# Designing a minibinder for the Kazrin SAM domain

The target is the SAM domain of mouse Kazrin.

Target sequence: WTNQRVLKWVRDIDLKEYADNLTNSGVHGAVLVLEPTFNAEAMATALGIPSGKHILRRHLAEEMSTIF

Starting minibinder: SPTRRDLARAVVRSLVAEARRRGLPDIARTGENFLRGLAAGEDSITIFEALVDGMAPYTDELRPIKAALLRRHRADEPLVKHIDLIFMFLIPN

Here is the predicted structure of the unmutated complex.
Amino acid sequence: WTNQRVLKWVRDIDLKEYADNLTNSGVHGAVLVLEPTFNAEAMATALGIPSGKHILRRHLAEEMSTIF
Amino acid sequence: SPTRRDLARAVVRSLVAEARRRGLPDIARTGENFLRGLAAGEDSITIFEALVDGMAPYTDELRPIKAALLRRHRADEPLVKHIDLIFMFLIPN
Repeated sequence: WTNQRVLKWVRDIDLKEYADNLTNSGVHGAVLVLEPTFNAEAMATALGIPSGKHILRRHLAEEMSTIF
Repeated sequence: SPTRRDLARAVVRSLVAEARRRGLPDIARTGENFLRGLAAGEDSITIFEALVDGMAPYTDELRPIKAALLRRHRADEPLVKHIDLIFMFLIPN
């Protein structure tokens, strides 16, 4: 159920089109809480946000900075 | 600067101390078990799921604990952020 909380957070920050990509990405609530190397770039990759979508990637990085 | 593991340890230590002040030994024990697993290098998913599962019966007690932690640590922005992050999982609503 911790994965559902991560999915809810992704939808709440307006990235719902990408949320399903997390299901098989290995991203888990424990990773957000405990893993020292996990960052916005890793999250964008796990969500499958294309590298050319600069505005979306910046939006994600800004939202992640509010929780790290 | 502190790692996510350092911040999580600090949050749960503060949670345990607050639970003890409030006479809530089941919450304190659950937090102590997490701290023991973290120190022993146990699997992160395993110990975090146990923390979340062990706190699930105590949502009503956890709300004032969260508020107390936020107030106590308000000057420590990285710690405040990690309190909010961890409690997002401990308080399902």

All structures and effects described here come from computational predictions of the interface, not from measurements.

## The surface from target Thr2 to Leu34

What does p.Arg4Lys do to the starting binder, our first template? Arg4, in helix 1, lies against target Val33, Leu34 and Phe68 and hydrogen bonds to the backbone of Glu35 and Phe38.

Result: The substitution is predicted to be neutral, and the template stays. Lys4 keeps those contacts and adds a bond to the target's Leu32 backbone. Either long, positive side chain seems able to serve these backbone groups.

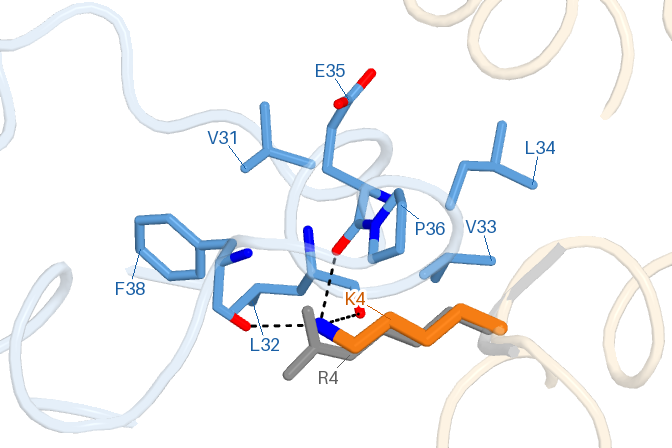
The binder's p.Arg4Lys near target Leu32 to Glu35 and Phe38, with the old side chain gray, the new one orange and the target blue. Each close-up shows one of several predicted models, with close polar atoms joined by dashes; the text follows the consensus of the predictions, so the two can differ.

How do p.Glu49Tyr and p.Phe89Ser fare together? Glu49, in helix 3, hydrogen bonds to target Thr2 and His28. Phe89, in helix 5, covers target Thr2, Arg5, Val6, Gly29 and Val33.

Result: Computed binding goes down, and the binder cannot be placed reliably. Serine probably leaves much of the ring's patch uncovered, though Tyr49 may share the blame.

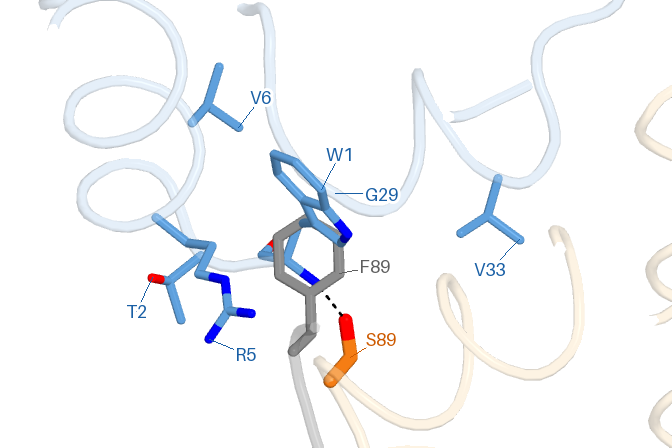
p.Phe89Ser beside target Thr2, Arg5, Val6, Gly29 and Val33.

Does p.Asp53Ala matter? The binder's Asp53, in helix 3, only grazes target Trp1.

Result: Predicted binding is essentially unchanged, so the template is kept. Ala53 makes no lasting contact, suggesting that the aspartate contributes little in this design.

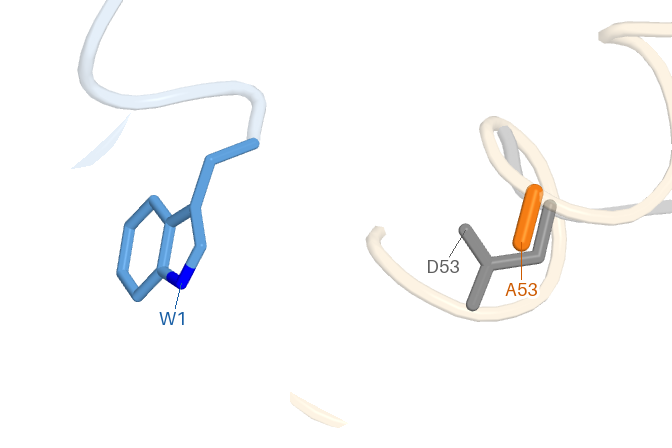
p.Asp53Ala next to target Trp1.

What about combining p.Arg4Gln, p.Ser44Asp, p.Phe48Leu and p.Glu49Thr? Besides Arg4 and Glu49, this changes two helix 3 residues: Ser44, which touches target Leu34 and bonds to Glu35, and Phe48, which rests on target Thr2, Gly29, Ala30 and Val33.

Result: The calculation strongly disfavors the set and finds no dependable binding mode. Losing a positive charge, an aromatic ring and the glutamate's reach could each hurt, but their effects cannot be separated.

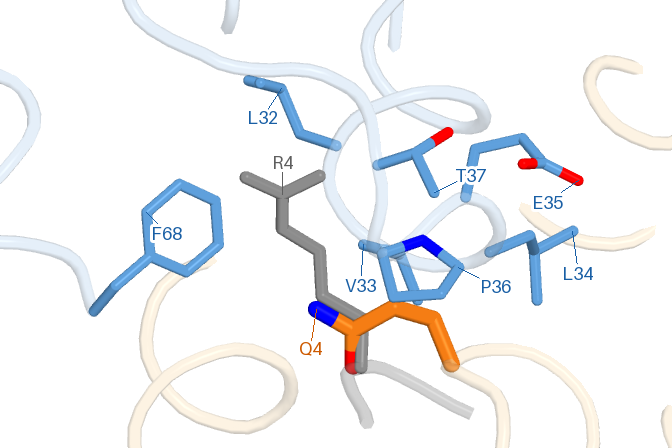
p.Arg4Gln near target Leu32 to Thr37 and Phe68.

What happens with p.Arg5Lys and p.Met88Glu? The binder's Arg5, in helix 1, leans on target Leu34, while Met88, in helix 5, sits against target Trp9.

Result: Predicted binding is much weaker, and the arrangement of the complex becomes uncertain. Lysine is a conservative change, so the carboxylate facing tryptophan is the likelier culprit, although it is not tested alone.

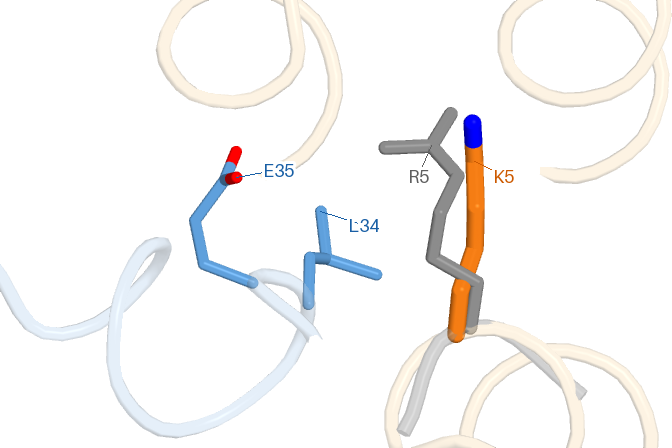
p.Arg5Lys near target Leu34 and Glu35, with the variant overlaid on the template's pose.

What is the effect of p.Leu38Lys? The binder's Leu38, in helix 2, just brushes target Leu34.

Result: This substitution is predicted to be deleterious, with no convincing placement on the target. So faint a contact hardly explains that; the leucine may support the binder's own fold.

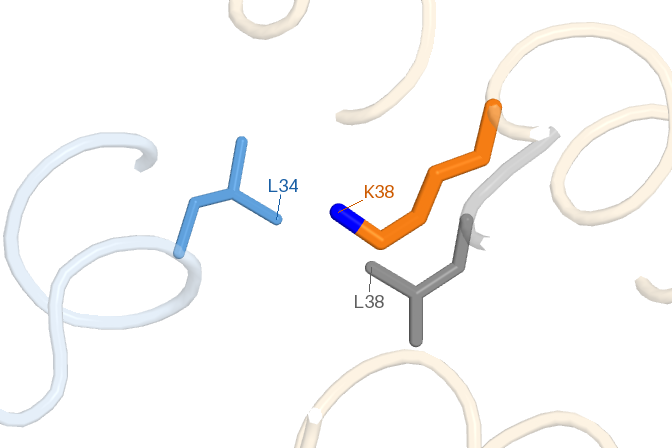
p.Leu38Lys beside target Leu34.

## Where helix 3 meets target His28 and Leu34

How does the interface respond to p.Ile45Glu? The binder's Ile45, in helix 3, rests against target His28.

Result: Computed binding goes up, and this variant becomes the template. Glu45 still lies on His28, and binder Glu49 now packs against target Thr2. A carboxylate plausibly suits the polar histidine ring better than a hydrocarbon does, though no new hydrogen bond appears.

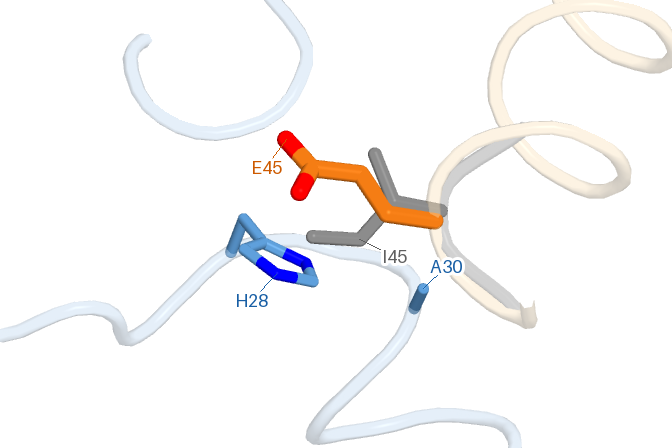
p.Ile45Glu with target His28 and Ala30.

What follows from p.Arg5Val with p.Ser44Asp? In this template, binder Arg5 only skims target Val33 and Leu34, and Ser44 skims Ala30 and Leu34.

Result: The calculation has no real preference, and neither substitution is adopted. Both new residues settle against target Leu34, and binder Arg4 gains a bond to the Leu32 backbone. These edge positions appear permissive.

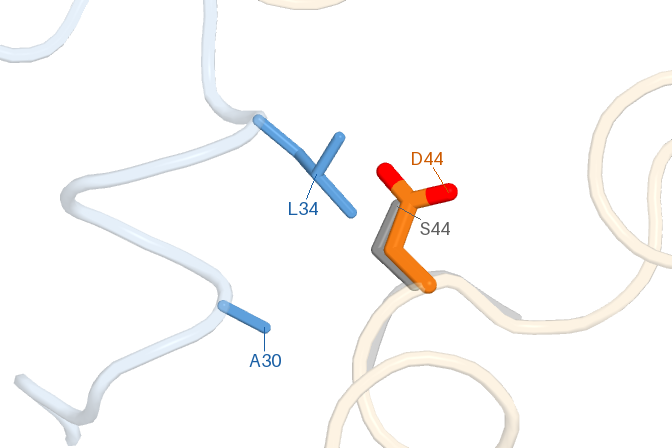
p.Ser44Asp near target Ala30 and Leu34.

## Helix 5 and the target's C-terminal end

What does p.Lys81Asn change? The binder's Lys81, in helix 5, runs along target Thr66, Ile67 and Phe68 and hydrogen bonds to the backbone of Ser65 and Phe68.

Result: Predicted binding is weaker. Asn81 scarcely reaches target Ile67, and a new bond from binder Arg4 to the Leu32 backbone does not compensate. Lysine's length and charge probably suit the exposed carbonyls where the target's helix ends.

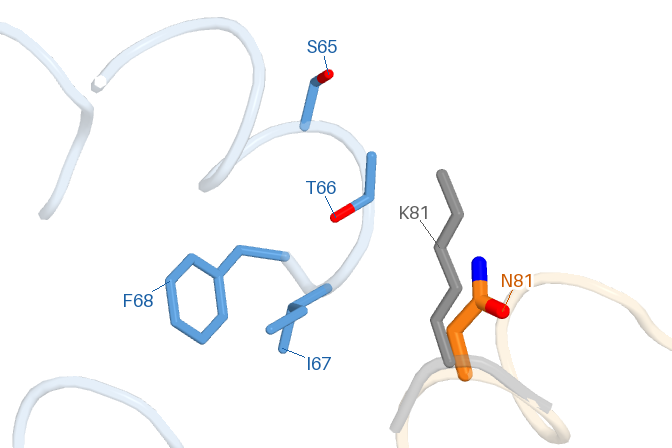
p.Lys81Asn alongside target Ser65 to Phe68.

How does p.Leu85Met compare with the template? One helical turn along, binder Leu85 nestles against target Leu32 and Val33.

Result: Methionine is disfavored by the calculation. It keeps both contacts and extends to target Ile67 and Phe68, while binder Arg4 again bonds to the Leu32 backbone. Contacts alone do not explain the loss; leucine's branched, less flexible shape may fit better.

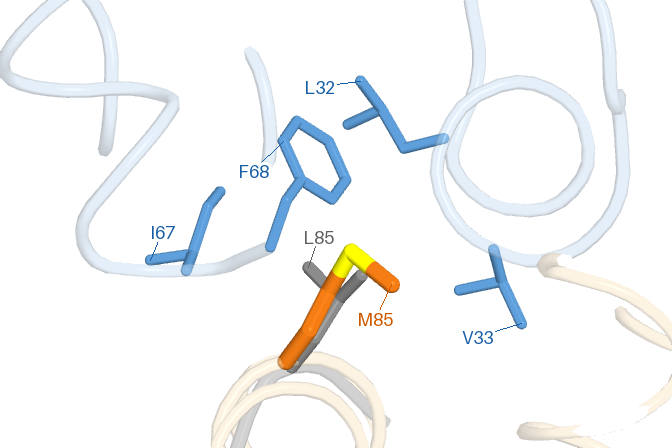
p.Leu85Met among target Leu32, Val33, Ile67 and Phe68.

And p.Leu85Gln, replacing the same leucine against target Leu32 and Val33?

Result: Computed binding drops sharply, and no trustworthy complex emerges. A polar amide in this greasy patch would likely give up water without finding new hydrogen bond partners.

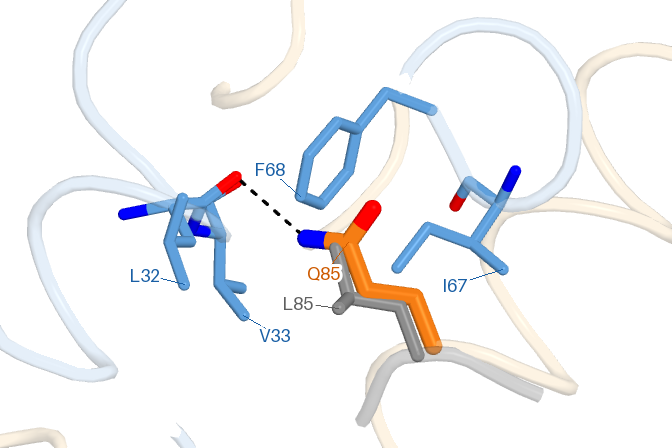
p.Leu85Gln facing target Leu32, Val33, Ile67 and Phe68.

## The binder's ends and the rim of the interface

What comes of pairing p.Arg4Lys with p.Asn93Ser? Binder Arg4 contacts target Val33, Leu34, Phe38 and Phe68 and bonds to the Glu35 and Phe38 backbone. Asn93, the binder's last residue, grazes target Arg5.

Result: The pair is predicted to be beneficial, and both enter the template. Lys4 bonds to the backbone of target Leu32, Glu35 and Phe38, while Ser93 lightly touches Lys8. Lysine alone was neutral earlier, so the gain may depend on Ser93 or on the combination with Glu45.

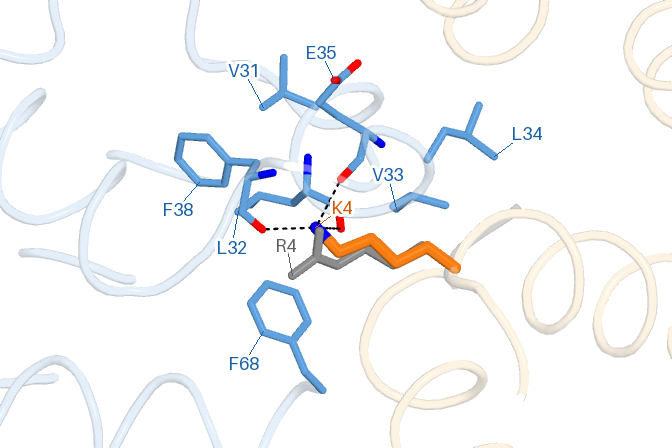
p.Arg4Lys with target Leu32 to Glu35, Phe38 and Phe68.

What if p.Phe48Tyr, p.Asp53Leu, p.His82Trp and p.Pro92Tyr arrive together? Binder Phe48 covers target Thr2, Gly29, Ala30 and Val33, and Asp53 now hydrogen bonds to Trp1. Binder His82, in helix 5, touches target Val33 and bonds to its backbone, while Pro92, in the tail, meets target Arg5.

Result: Predicted binding is far weaker, with no well-defined docking position. Larger side chains at 48 and 82 could crowd target Val33, but no single substitution can be blamed.

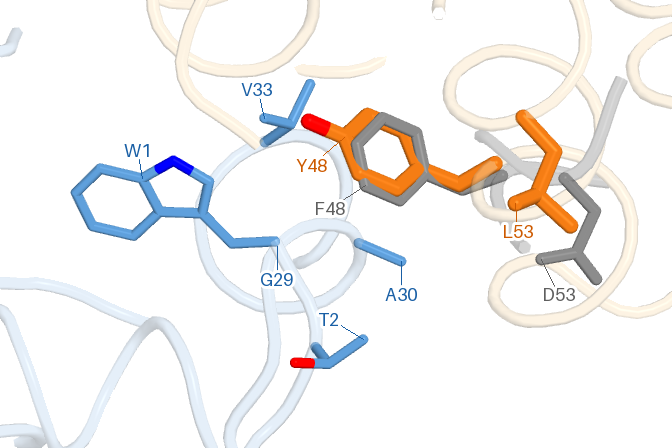
p.Phe48Tyr and p.Asp53Leu near target Trp1, Thr2, Gly29, Ala30 and Val33.

How does p.Val16Ile behave alongside p.Lys81Asn? Binder Val16, in helix 1, has no regular target contact, whereas Lys81 spans target Ser65 to Phe68.

Result: The calculation disfavors this variant. Ile16 stays off the interface, and Asn81 holds only target Phe68, through packing and a backbone bond. This agrees with the loss from Asn81 alone.

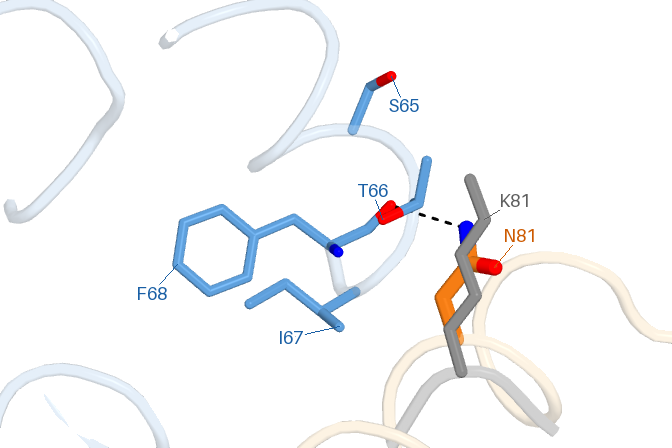
p.Lys81Asn by target Ser65 to Phe68.

Where do p.Lys4Arg, p.Glu61Ala, p.Lys81Asn and p.Pro92Arg lead? Binder Lys4 bonds to the backbone of target Leu32, Glu35 and Phe38, and Glu61, in helix 4, makes no steady contact. Lys81 follows the target's C-terminal end, and Pro92 touches target Arg5.

Result: Computed binding falls. Arg4 loses target Glu35 and Phe68, Asn81 retains only Ile67, and Ala61 remains apart. Arg92 reaches target Trp1, binder Asp53 loses its bond there, and Met88 picks up target Arg5. Asn81 is a suspect given its history, though the others may contribute.

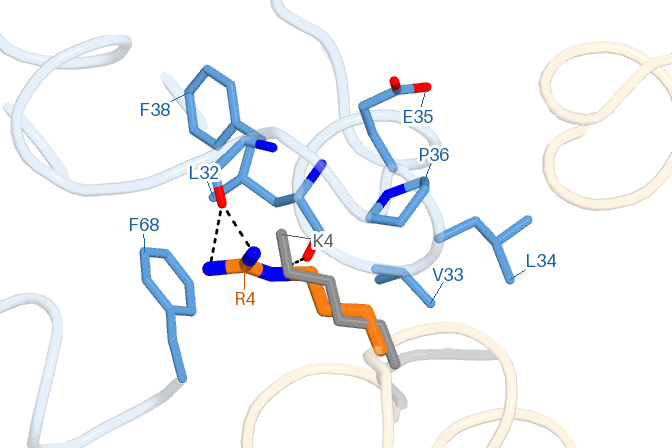
p.Lys4Arg near target Leu32 to Pro36, Phe38 and Phe68.

What do p.Ala75Gly, p.Leu79Val, p.Asp84Asn and p.Ile91Glu do as a group? Binder Ala75, in a loop, and Leu79 and Asp84, in helix 5, have no persistent target contact. Ile91, in the tail, brushes target Arg5.

Result: Predicted binding is much stronger, and all four pass into the template. None of the new residues steadily touches the target. Elsewhere, binder Glu45 gains a hydrogen bond to target His28 and Ser93 packs on Lys8, while Lys81 loses its Phe68 backbone bond. The effect is presumably indirect, perhaps a shift in how helix 5 sits, and cannot be assigned to one substitution.

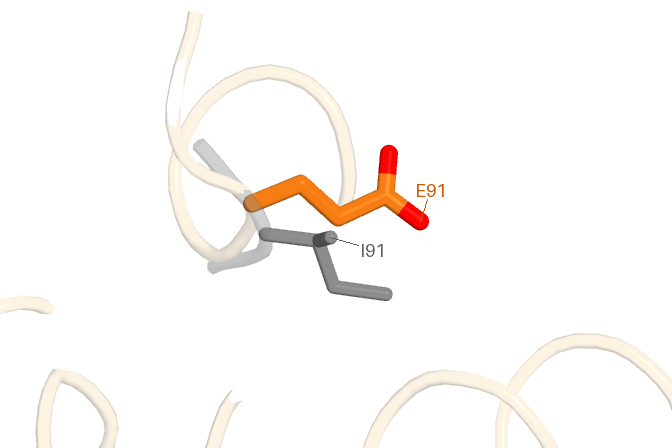
p.Ile91Glu, with no target residue near enough to show.

## Target His28 and the Val33 patch

What does p.Glu45Leu bring? The binder's Glu45 both lies against target His28 and hydrogen bonds to it.

Result: Leucine is predicted to be deleterious. It touches target His28 and Ala30 but cannot supply the bond, and binder Glu49 loses its packing on Thr2. Glutamate has now outperformed both isoleucine and leucine, which suggests a preference for a polar partner here.

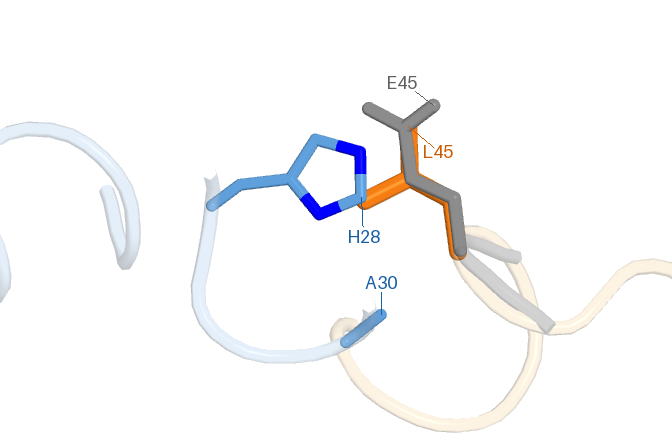
p.Glu45Leu beside target His28 and Ala30.

How do p.Phe34Ile and p.Leu85Val work out? Binder Phe34, in helix 2, rests on target Leu34, and Leu85 contacts target Leu32, Val33 and Ile67.

Result: Computed binding goes down steeply. Ile34 loses hold of the target, and Val85 touches Ile67 and Phe68 but neither Leu32 nor Val33. Binder Lys4 loses two backbone bonds, despite some new contacts nearby. Both smaller side chains probably leave gaps, though their shares are unknown.

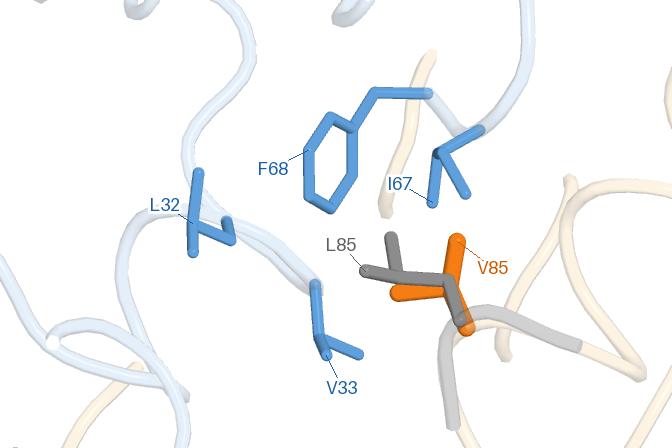
p.Leu85Val among target Leu32, Val33, Ile67 and Phe68.

## What the Kazrin surface wants

The best design carries p.Arg4Lys, p.Ile45Glu, p.Ala75Gly, p.Leu79Val, p.Asp84Asn, p.Ile91Glu and p.Asn93Ser. Its interface is confidently modelled, and its predicted binding is far stronger than the starting binder's.

Final sequence: SPTKRDLARAVVRSLVAEARRRGLPDIARTGENFLRGLAAGEDSETIFEALVDGMAPYTDELRPIKAALLRRHRGDEPVVKHINLIFMFLEPS

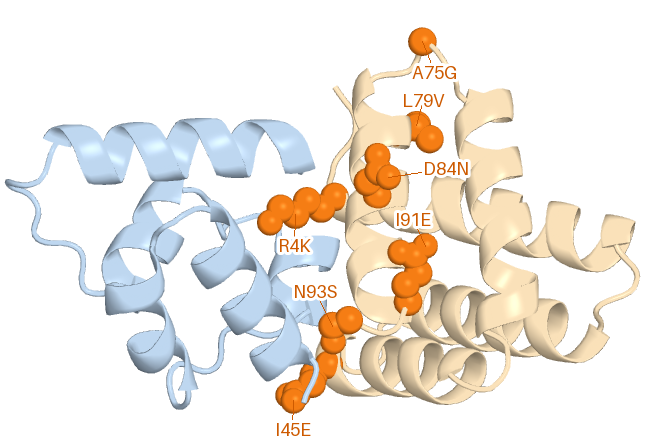
The final complex, with the target pale blue, the binder pale orange and the side chains changed from the start as orange spheres.

The predictions favor a hydrophobic center around target Val33, formed by binder Phe48, Leu85, Ile86 and Phe89, with His82 bonding to the Val33 backbone. Binder Phe34 covers target Leu34, and Met88 covers Trp9. Leucine is clearly preferred at 85; support for the others comes from contacts or combined substitutions.

Around this center, the calculations favor long, positive side chains at binder positions 4 and 81 to reach the target's backbone, and glutamates at 45 and 49 facing target His28 and Thr2. Binder positions 5, 44 and 53 look more forgiving, and residues off the interface can matter too.

The predictions argue against polar or reshaped side chains in the center, asparagine at 81, aliphatic residues at 45 and lysine at 38. Touching more of the target does not by itself improve computed binding.